Minibinder mutations against a DUF4351 protein

The target is a DUF4351 domain-containing protein from Cyanophyceae.

Target sequence: MAFSQAFLEWEQATRQEGQQEGQRALILRLLARQVGNLSEETRSQIHTLSIEQLEALADALLDFSTVTDLETWLLNHG

Starting binder: KMRLIAKMAIKAGKKVLKKIKNKKIRREGKKLADVLFDALDEAVQGNDPDLLAYALQLLYIILRRTAKKDGKSKAFIQEITDAYDSASAMLAS

Co-folded model of the target and the binder:
């Protein structure tokens, strides 16, 4: 919500499949730091998320305590 | 230009973290913010403005949520928003 409109428009206009893979990798680094090592299945599920879903995940991940919290989130949003 | 933006964002982020009163909340926020501080540096070194933009966005989300968890005022939260809106505008210009 508080993101710059110019940033959002720039991201949408220049978005490429390879660039989105970099964004997903960064989210995976954050998740691993928050809840520990992730299974290959969980990593695969995260790779399928849209940019909007990744932003929602980034917002929610501060509330995670365990990998089960992440898995539950993915079931409700995946 | 990217280096200036990253430097400003890291400095602002560290300033926010120093003001988080609850030790557990501060530690949790710093843990994630450090990942994004590294990503900002990596984006500058690799001349990767897309990664820089995304790391700024995530850092803002993490810092805002950390401050809200610590019970910071609306004015404190707005100061974070203003700083990262400025950084994003500089990147887009």
């Amino acid at each position: 919500m508080a993101f710059s409109q110019a940033f959002l428009e720039w991201e949408q206009a220049t978005r490429q499949e390879g660039q989105q893979e970099g964004q997903r990798a960064l989210i995976l680094r954050l998740l691993a730091r928050q809840v520990g090592n992730l299974s290959e299945e969980t990593r695969s599920q995260i790779h399928t998320l849209s940019i909007e879903q990744l932003e929602a995940l980034a917002d929610a991940l501060l509330d995670f305590s365990t990998v089960t919290d992440l898995e539950t989130w993915l079931l409700n949003h995946g | 230009k990217m280096r200036l933006i990253a430097k400003m964002a890291i400095k602002a982020g560290k300033k926010v973290l120093k003001k988080i009163k609850n030790k557990k909340i501060r530690r949790e926020g710093k843990k994630l913010a450090d990942v994004l501080f590294d990503a900002l540096d990596e984006a500058v070194q690799g001349n990767d403005p897309d990664l820089l933009a995304y790391a700024l966005q995530l850092l803002y989300i993490i810092l805002r949520r950390t401050a809200k968890k610590d019970g910071k005022s609306k004015a404190f939260i707005q100061e974070i928003t203003d700083a990262y809106d400025s950084a994003s505008a500089m990147l887009a210009s």

All structures and binding outcomes here are computer predictions, not measurements.

1. The starting binder is the first parent, the design to beat. Its R65, on helix 3, forms salt bridges with target D59 and D63, hydrogen-bonds to the D59 backbone and rests against target L62. Is complex formation favoured or disfavoured by R65→K? Neither; predicted binding is about the same, and the parent stays. Lysine keeps the bonds to target D59 and the contact with L62, so either positive side chain seems to serve.

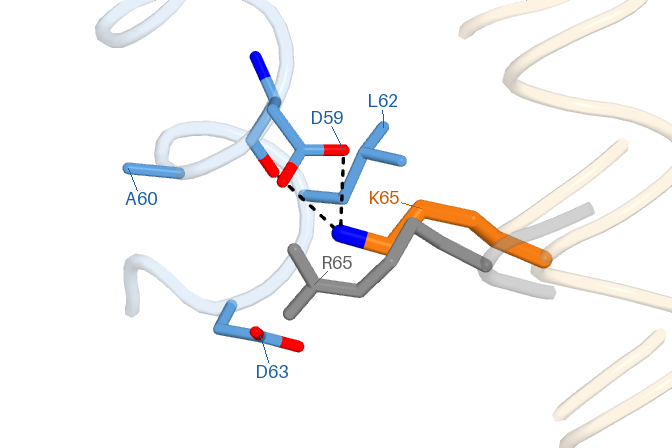
Binder R65→K, with the old side chain gray, the new one orange, and target D59, A60, L62 and D63 blue. Throughout, dashed lines are the polar contacts of just the one model drawn; some don't hold up in repeat predictions, and the text doesn't count them.

2. Binder E42, on helix 2, forms a salt bridge with target R29. Is binding worse or better with E42→K? Worse, the model predicts. It cannot place this design reliably, but the likely cause is that an attraction between opposite charges becomes a repulsion.

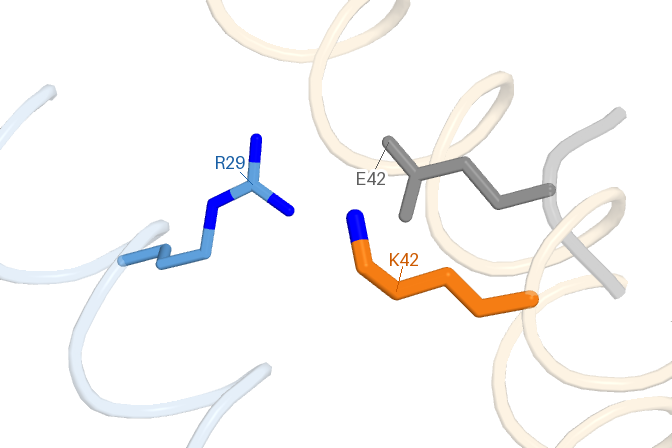
Binder E42→K beside target R29.

3. Binder L51, on helix 3, only grazes target L26, while R65 pairs with target D59 and D63. True or false: compared with the parent, L51→Q + R65→K changes binding very little? False; predicted binding improves, and this design becomes the parent. Q51 hydrogen-bonds to the backbone of target Q19 and lies against G22, while K65 pairs with target D63. Since R65→K alone is neutral, the gain probably comes from position 51, where a polar residue may suit better than leucine.

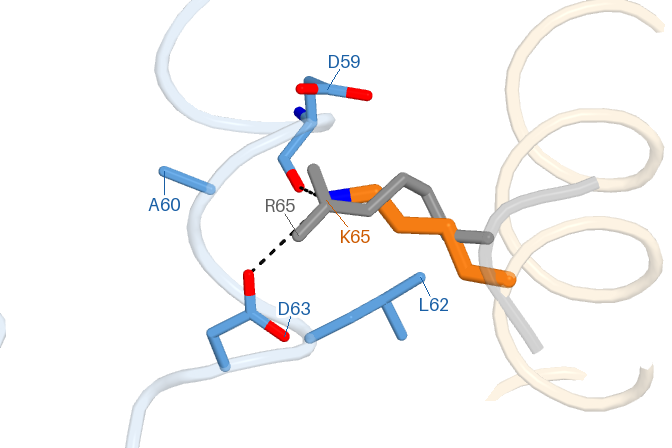
Binder R65→K with target D59, A60, L62 and D63.

4. Binder L32, on helix 2, nestles among target L30, R33, Q34 and L62. What consequence does L32→F have for binding? Predicted binding becomes far weaker, and no dependable arrangement of the complex emerges. Phenylalanine is also hydrophobic, so the trouble is probably the size and shape of its rigid ring.

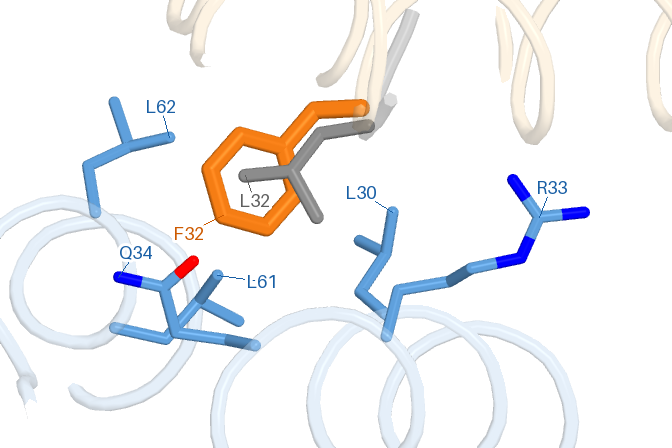
Binder L32→F with target L30, R33, Q34, L61 and L62.

5. The parent retains the salt bridge from its E42 to target R29. Is the E42→W design worse at binding than the parent? Yes, it is predicted to be worse. Tryptophan merely brushes target R29, binder K31 stops resting on target R33, and binder K69 loses its salt bridge to target D63. Bulk appears to be no substitute for charge.

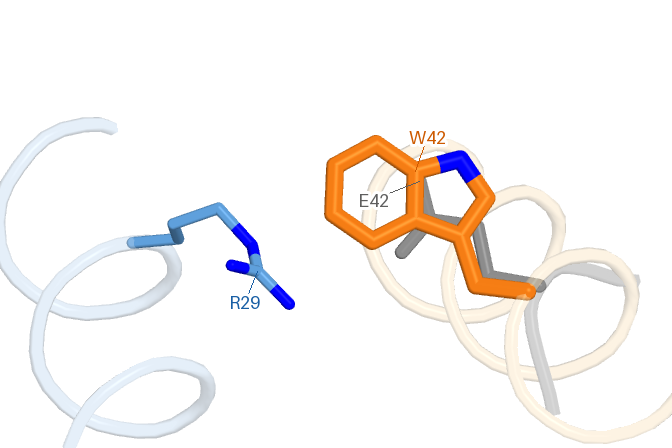
Binder E42→W beside target R29.

6. Binder A39, on helix 2, sits against target L26. Does A39→G weaken the interaction? Yes, the modelled interaction weakens. Glycine hardly reaches target L26, and a new hydrogen bond from binder Q51 to the backbone of target G22 does not compensate. Alanine's methyl group probably both fills space and steadies the helix.

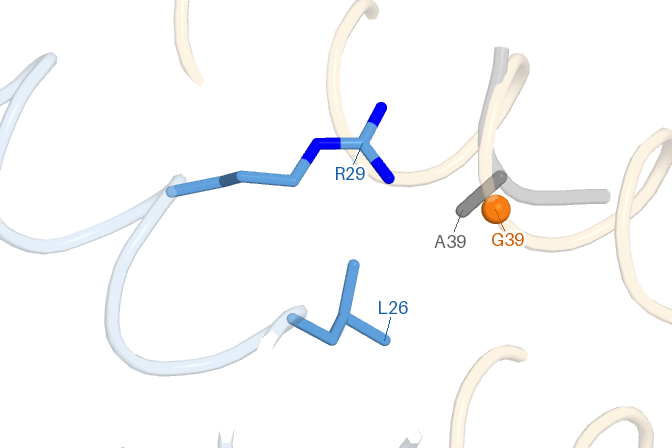
Binder A39→G with target L26 and R29.

7. Binder Q51 hydrogen-bonds to the backbone of target Q19 and touches G22. Is complex formation favoured or disfavoured by Q51→S? Neither, by prediction, so Q51 stays. Serine makes no lasting target contact, which suggests that replacing leucine with something polar matters more than that particular hydrogen bond.

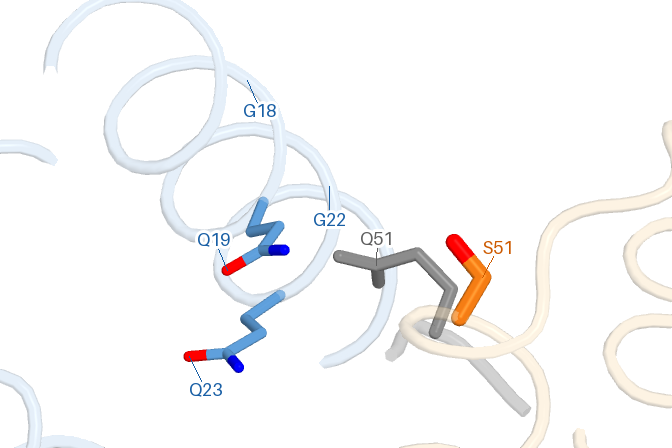
Binder Q51→S with target G18, Q19, G22 and Q23.

8. Binder K31, on helix 2, lies along target R33 and makes a backbone hydrogen bond to it, while E42 pairs with target R29. Is binding worse or better with K31→G + E42→R? Predicted binding is worse. G31 scarcely meets target R33, and R42 brings a like charge near target R29. Binder D38 picks up a salt bridge to that arginine, but binder L32 loses target L30. Either mutation, or both, could be responsible.

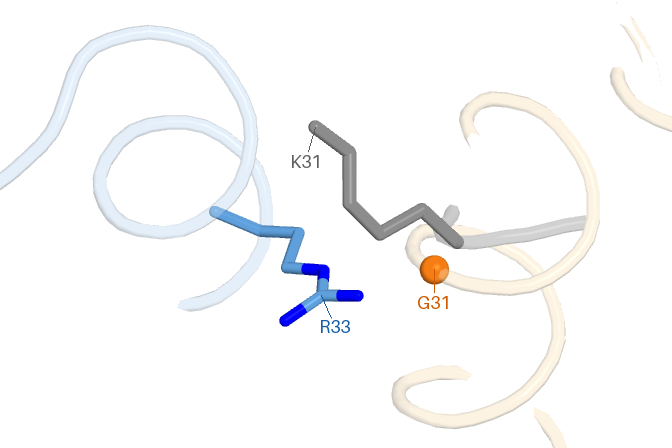
Binder K31→G beside target R33.

9. Binder L36, on helix 2, presses against target L26 and L30. True or false: L36→K makes little difference to binding? False; predicted binding deteriorates sharply. The model gives no trustworthy placement, but burying a charge among leucines, away from water, is likely to be costly.

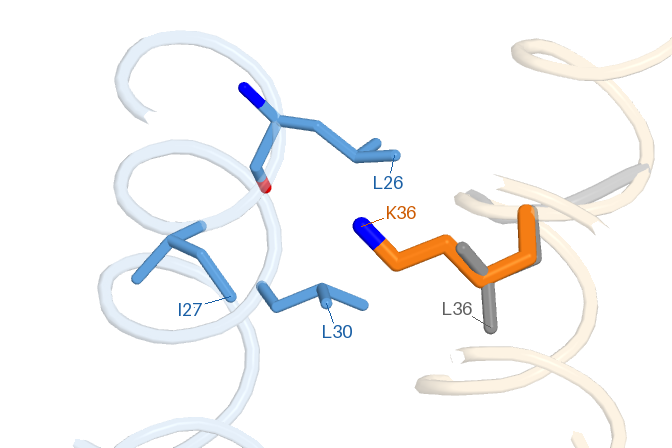
Binder L36→K laid onto the parent's pose, with target L26, I27 and L30.

10. Binder K31 rests on target R33 and bonds to it through the backbone. What consequence does K31→M have for binding? Computed binding becomes weaker. Methionine keeps those contacts, although neighbouring L32 loses touch with target R33 and Q34. The contacts at position 31 do not explain the drop; lysine's charged, polar tip may matter.

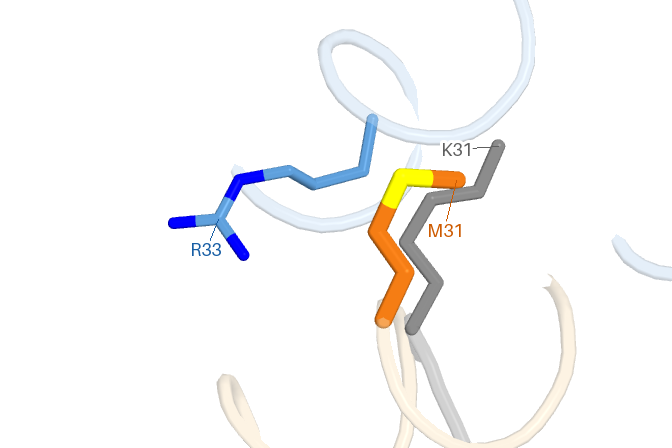
Binder K31→M beside target R33.

11. Binder E42 offers its negative charge to target R29. Is the E42→N design worse at binding than the parent? Yes, worse in the model. Asparagine only skims target R29, and a new salt bridge from binder D38 to that arginine does not make up the loss. Positive, aromatic and neutral polar replacements all fall short, pointing to a need for the negative charge.

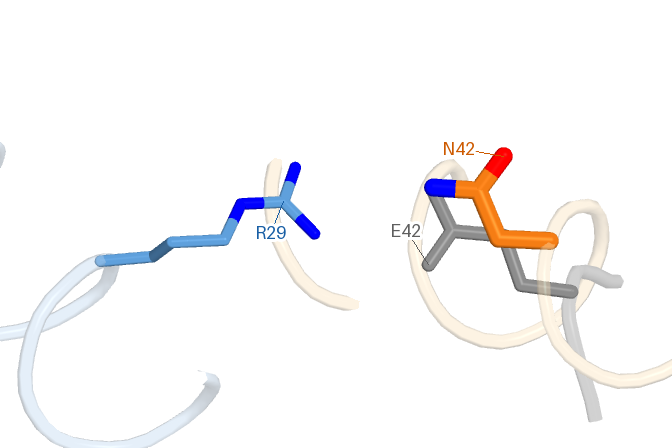
Binder E42→N beside target R29.

12. Binder Y60, on helix 3, has no stable contact with the target. Does Y60→K weaken the interaction? No, the predicted interaction tightens greatly, and this design becomes the parent. K60 makes no stable contact either. Elsewhere, binder K31 trades its backbone hydrogen bond to target R33 for a hydrogen bond to Q34, binder I61 gains target E55 and A58, and binder L36 loses target L26. Direct contact cannot explain the gain; the helix may settle differently, or the charge may complement target E55, D59 and D63 from a distance.

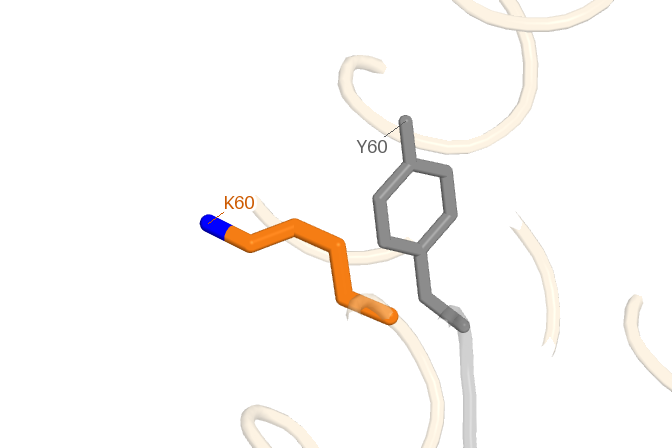
Binder Y60→K, with no target residue close enough to be drawn.

13. Binder D50, on helix 3, lightly touches target Q19. Is complex formation favoured or disfavoured by D50→L? Neither; predicted formation is essentially unaffected, and D50 stays. Leucine finds no consistent partner on the target, so this position probably contributes little.

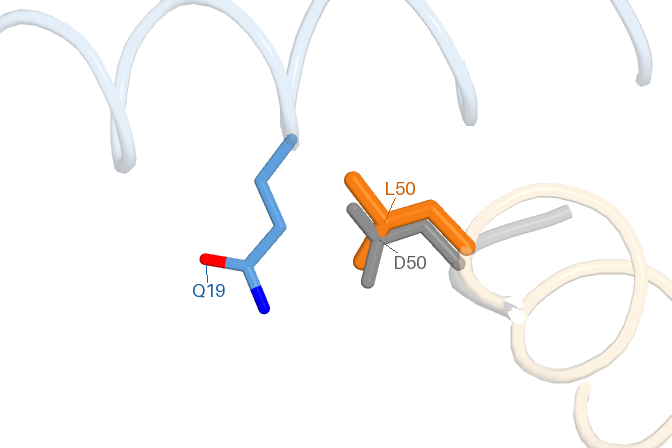
Binder D50→L beside target Q19.

14. Binder K65 forms salt bridges with target D59 and D63, bonds to the D59 backbone and leans on target L62. Is binding worse or better with K65→N? It is expected to be worse. Asparagine hydrogen-bonds to the backbone and side chain of target D59, but the salt bridges and the L62 contact disappear, and binder I61 loses target E55. This acidic patch seems to prefer a long, positive side chain.

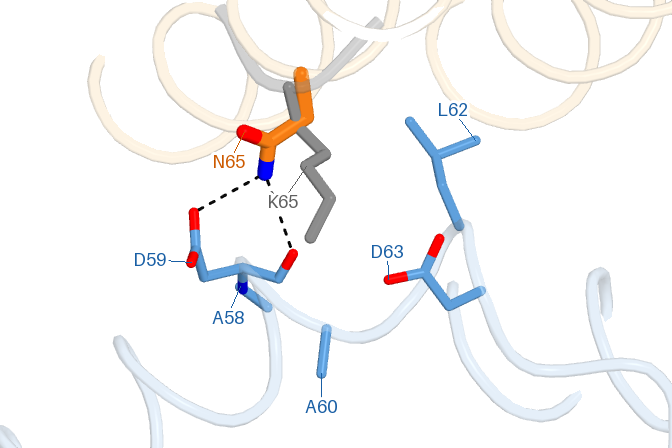
Binder K65→N with target A58, D59, A60, L62 and D63.

15. Binder L32 now contacts target L30, R33 and L62. True or false: compared with the parent, L32→Y changes binding very little? False; modelled binding deteriorates greatly. Tyrosine touches target L30, Q34, L61 and L62 and hydrogen-bonds to Q34, so the contacts alone do not account for the loss. As with phenylalanine, the ring may fit poorly in a space that suits leucine.

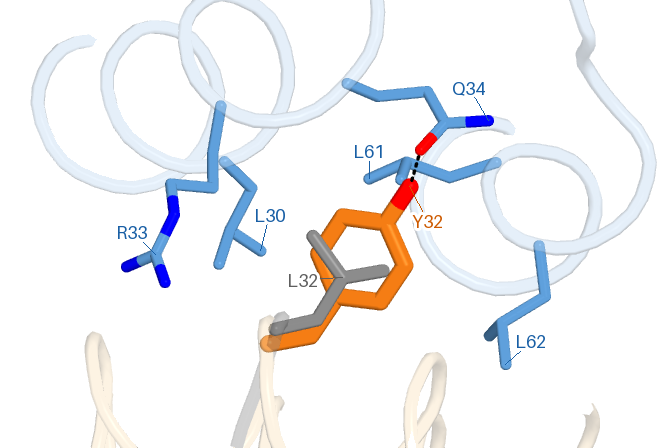
Binder L32→Y with target L30, R33, Q34, L61 and L62.

16. Binder E28, on helix 2, grazes target Q34 and L62, and binder Q57, on helix 3, just reaches target E55. What consequence does E28→T + Q57→K have for binding? Essentially none is predicted, and the parent stays. T28 remains marginal, while K57 forms a salt bridge with target E55. That bridge may be too exposed to water to add much, or other shifts, such as binder L32 losing target R33, may offset it.

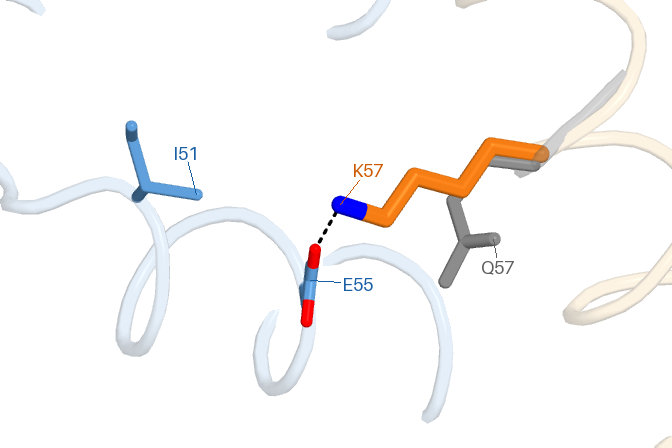
Binder Q57→K with target I51 and E55.

17. Binder Y54, on helix 3, lies against target Q19, G22 and Q23 and hydrogen-bonds to the Q19 backbone. Is the Y54→A design worse at binding than the parent? No, it is predicted to be better, and it becomes the parent. Alanine still touches target G22 and Q23, and binder L36 regains target L26, though binder V35 loses target R29. A small side chain may let the helices sit together more comfortably.

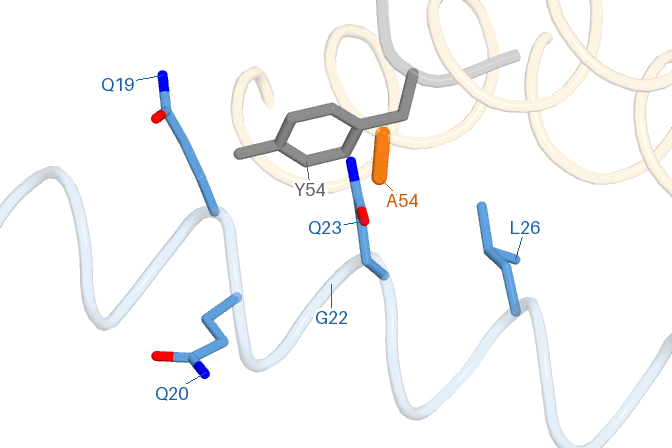
Binder Y54→A with target Q19, Q20, G22, Q23 and L26.

The best design carries L51→Q + Y54→A + Y60→K + R65→K. Its interface is modelled with confidence, and its predicted binding is far better than that of the starting binder.

Final binder: KMRLIAKMAIKAGKKVLKKIKNKKIRREGKKLADVLFDALDEAVQGNDPDQLAAALQLLKIILRKTAKKDGKSKAFIQEITDAYDSASAMLAS

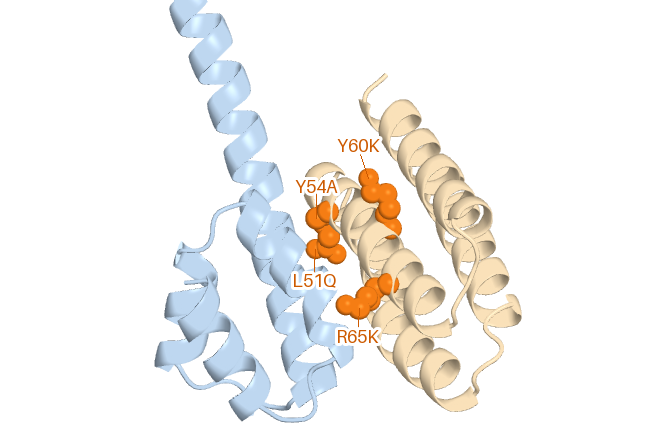
The whole final complex, with the target pale blue, the binder pale orange and the side chains that differ from the start as orange spheres.

Against this target, the predictions favour a hydrophobic centre flanked by complementary charges. Binder L32, V35, L36 and A39 on helix 2, with L58 and I62 on helix 3, cover target L26, I27, L30, L61 and L62, while binder I61 rests on target E55, A58 and D59. Of these binder positions, only 32, 36 and 39 are tested, favouring leucine, leucine and alanine respectively.

Around that centre, the predictions favour glutamate at binder position 42 facing target R29, lysine at 31 beside target R33 and Q34, and lysine or arginine at 65 facing target D59 and D63. They also prefer a polar residue at 51, alanine over tyrosine at 54, and lysine over tyrosine at 60, even without direct contact. Binder positions 28, 50 and 57 appear tolerant. The changes to avoid, by prediction, are an aromatic ring at 32, a buried charge at 36, glycine at 39, and loss of the charge at 31, 42 or 65.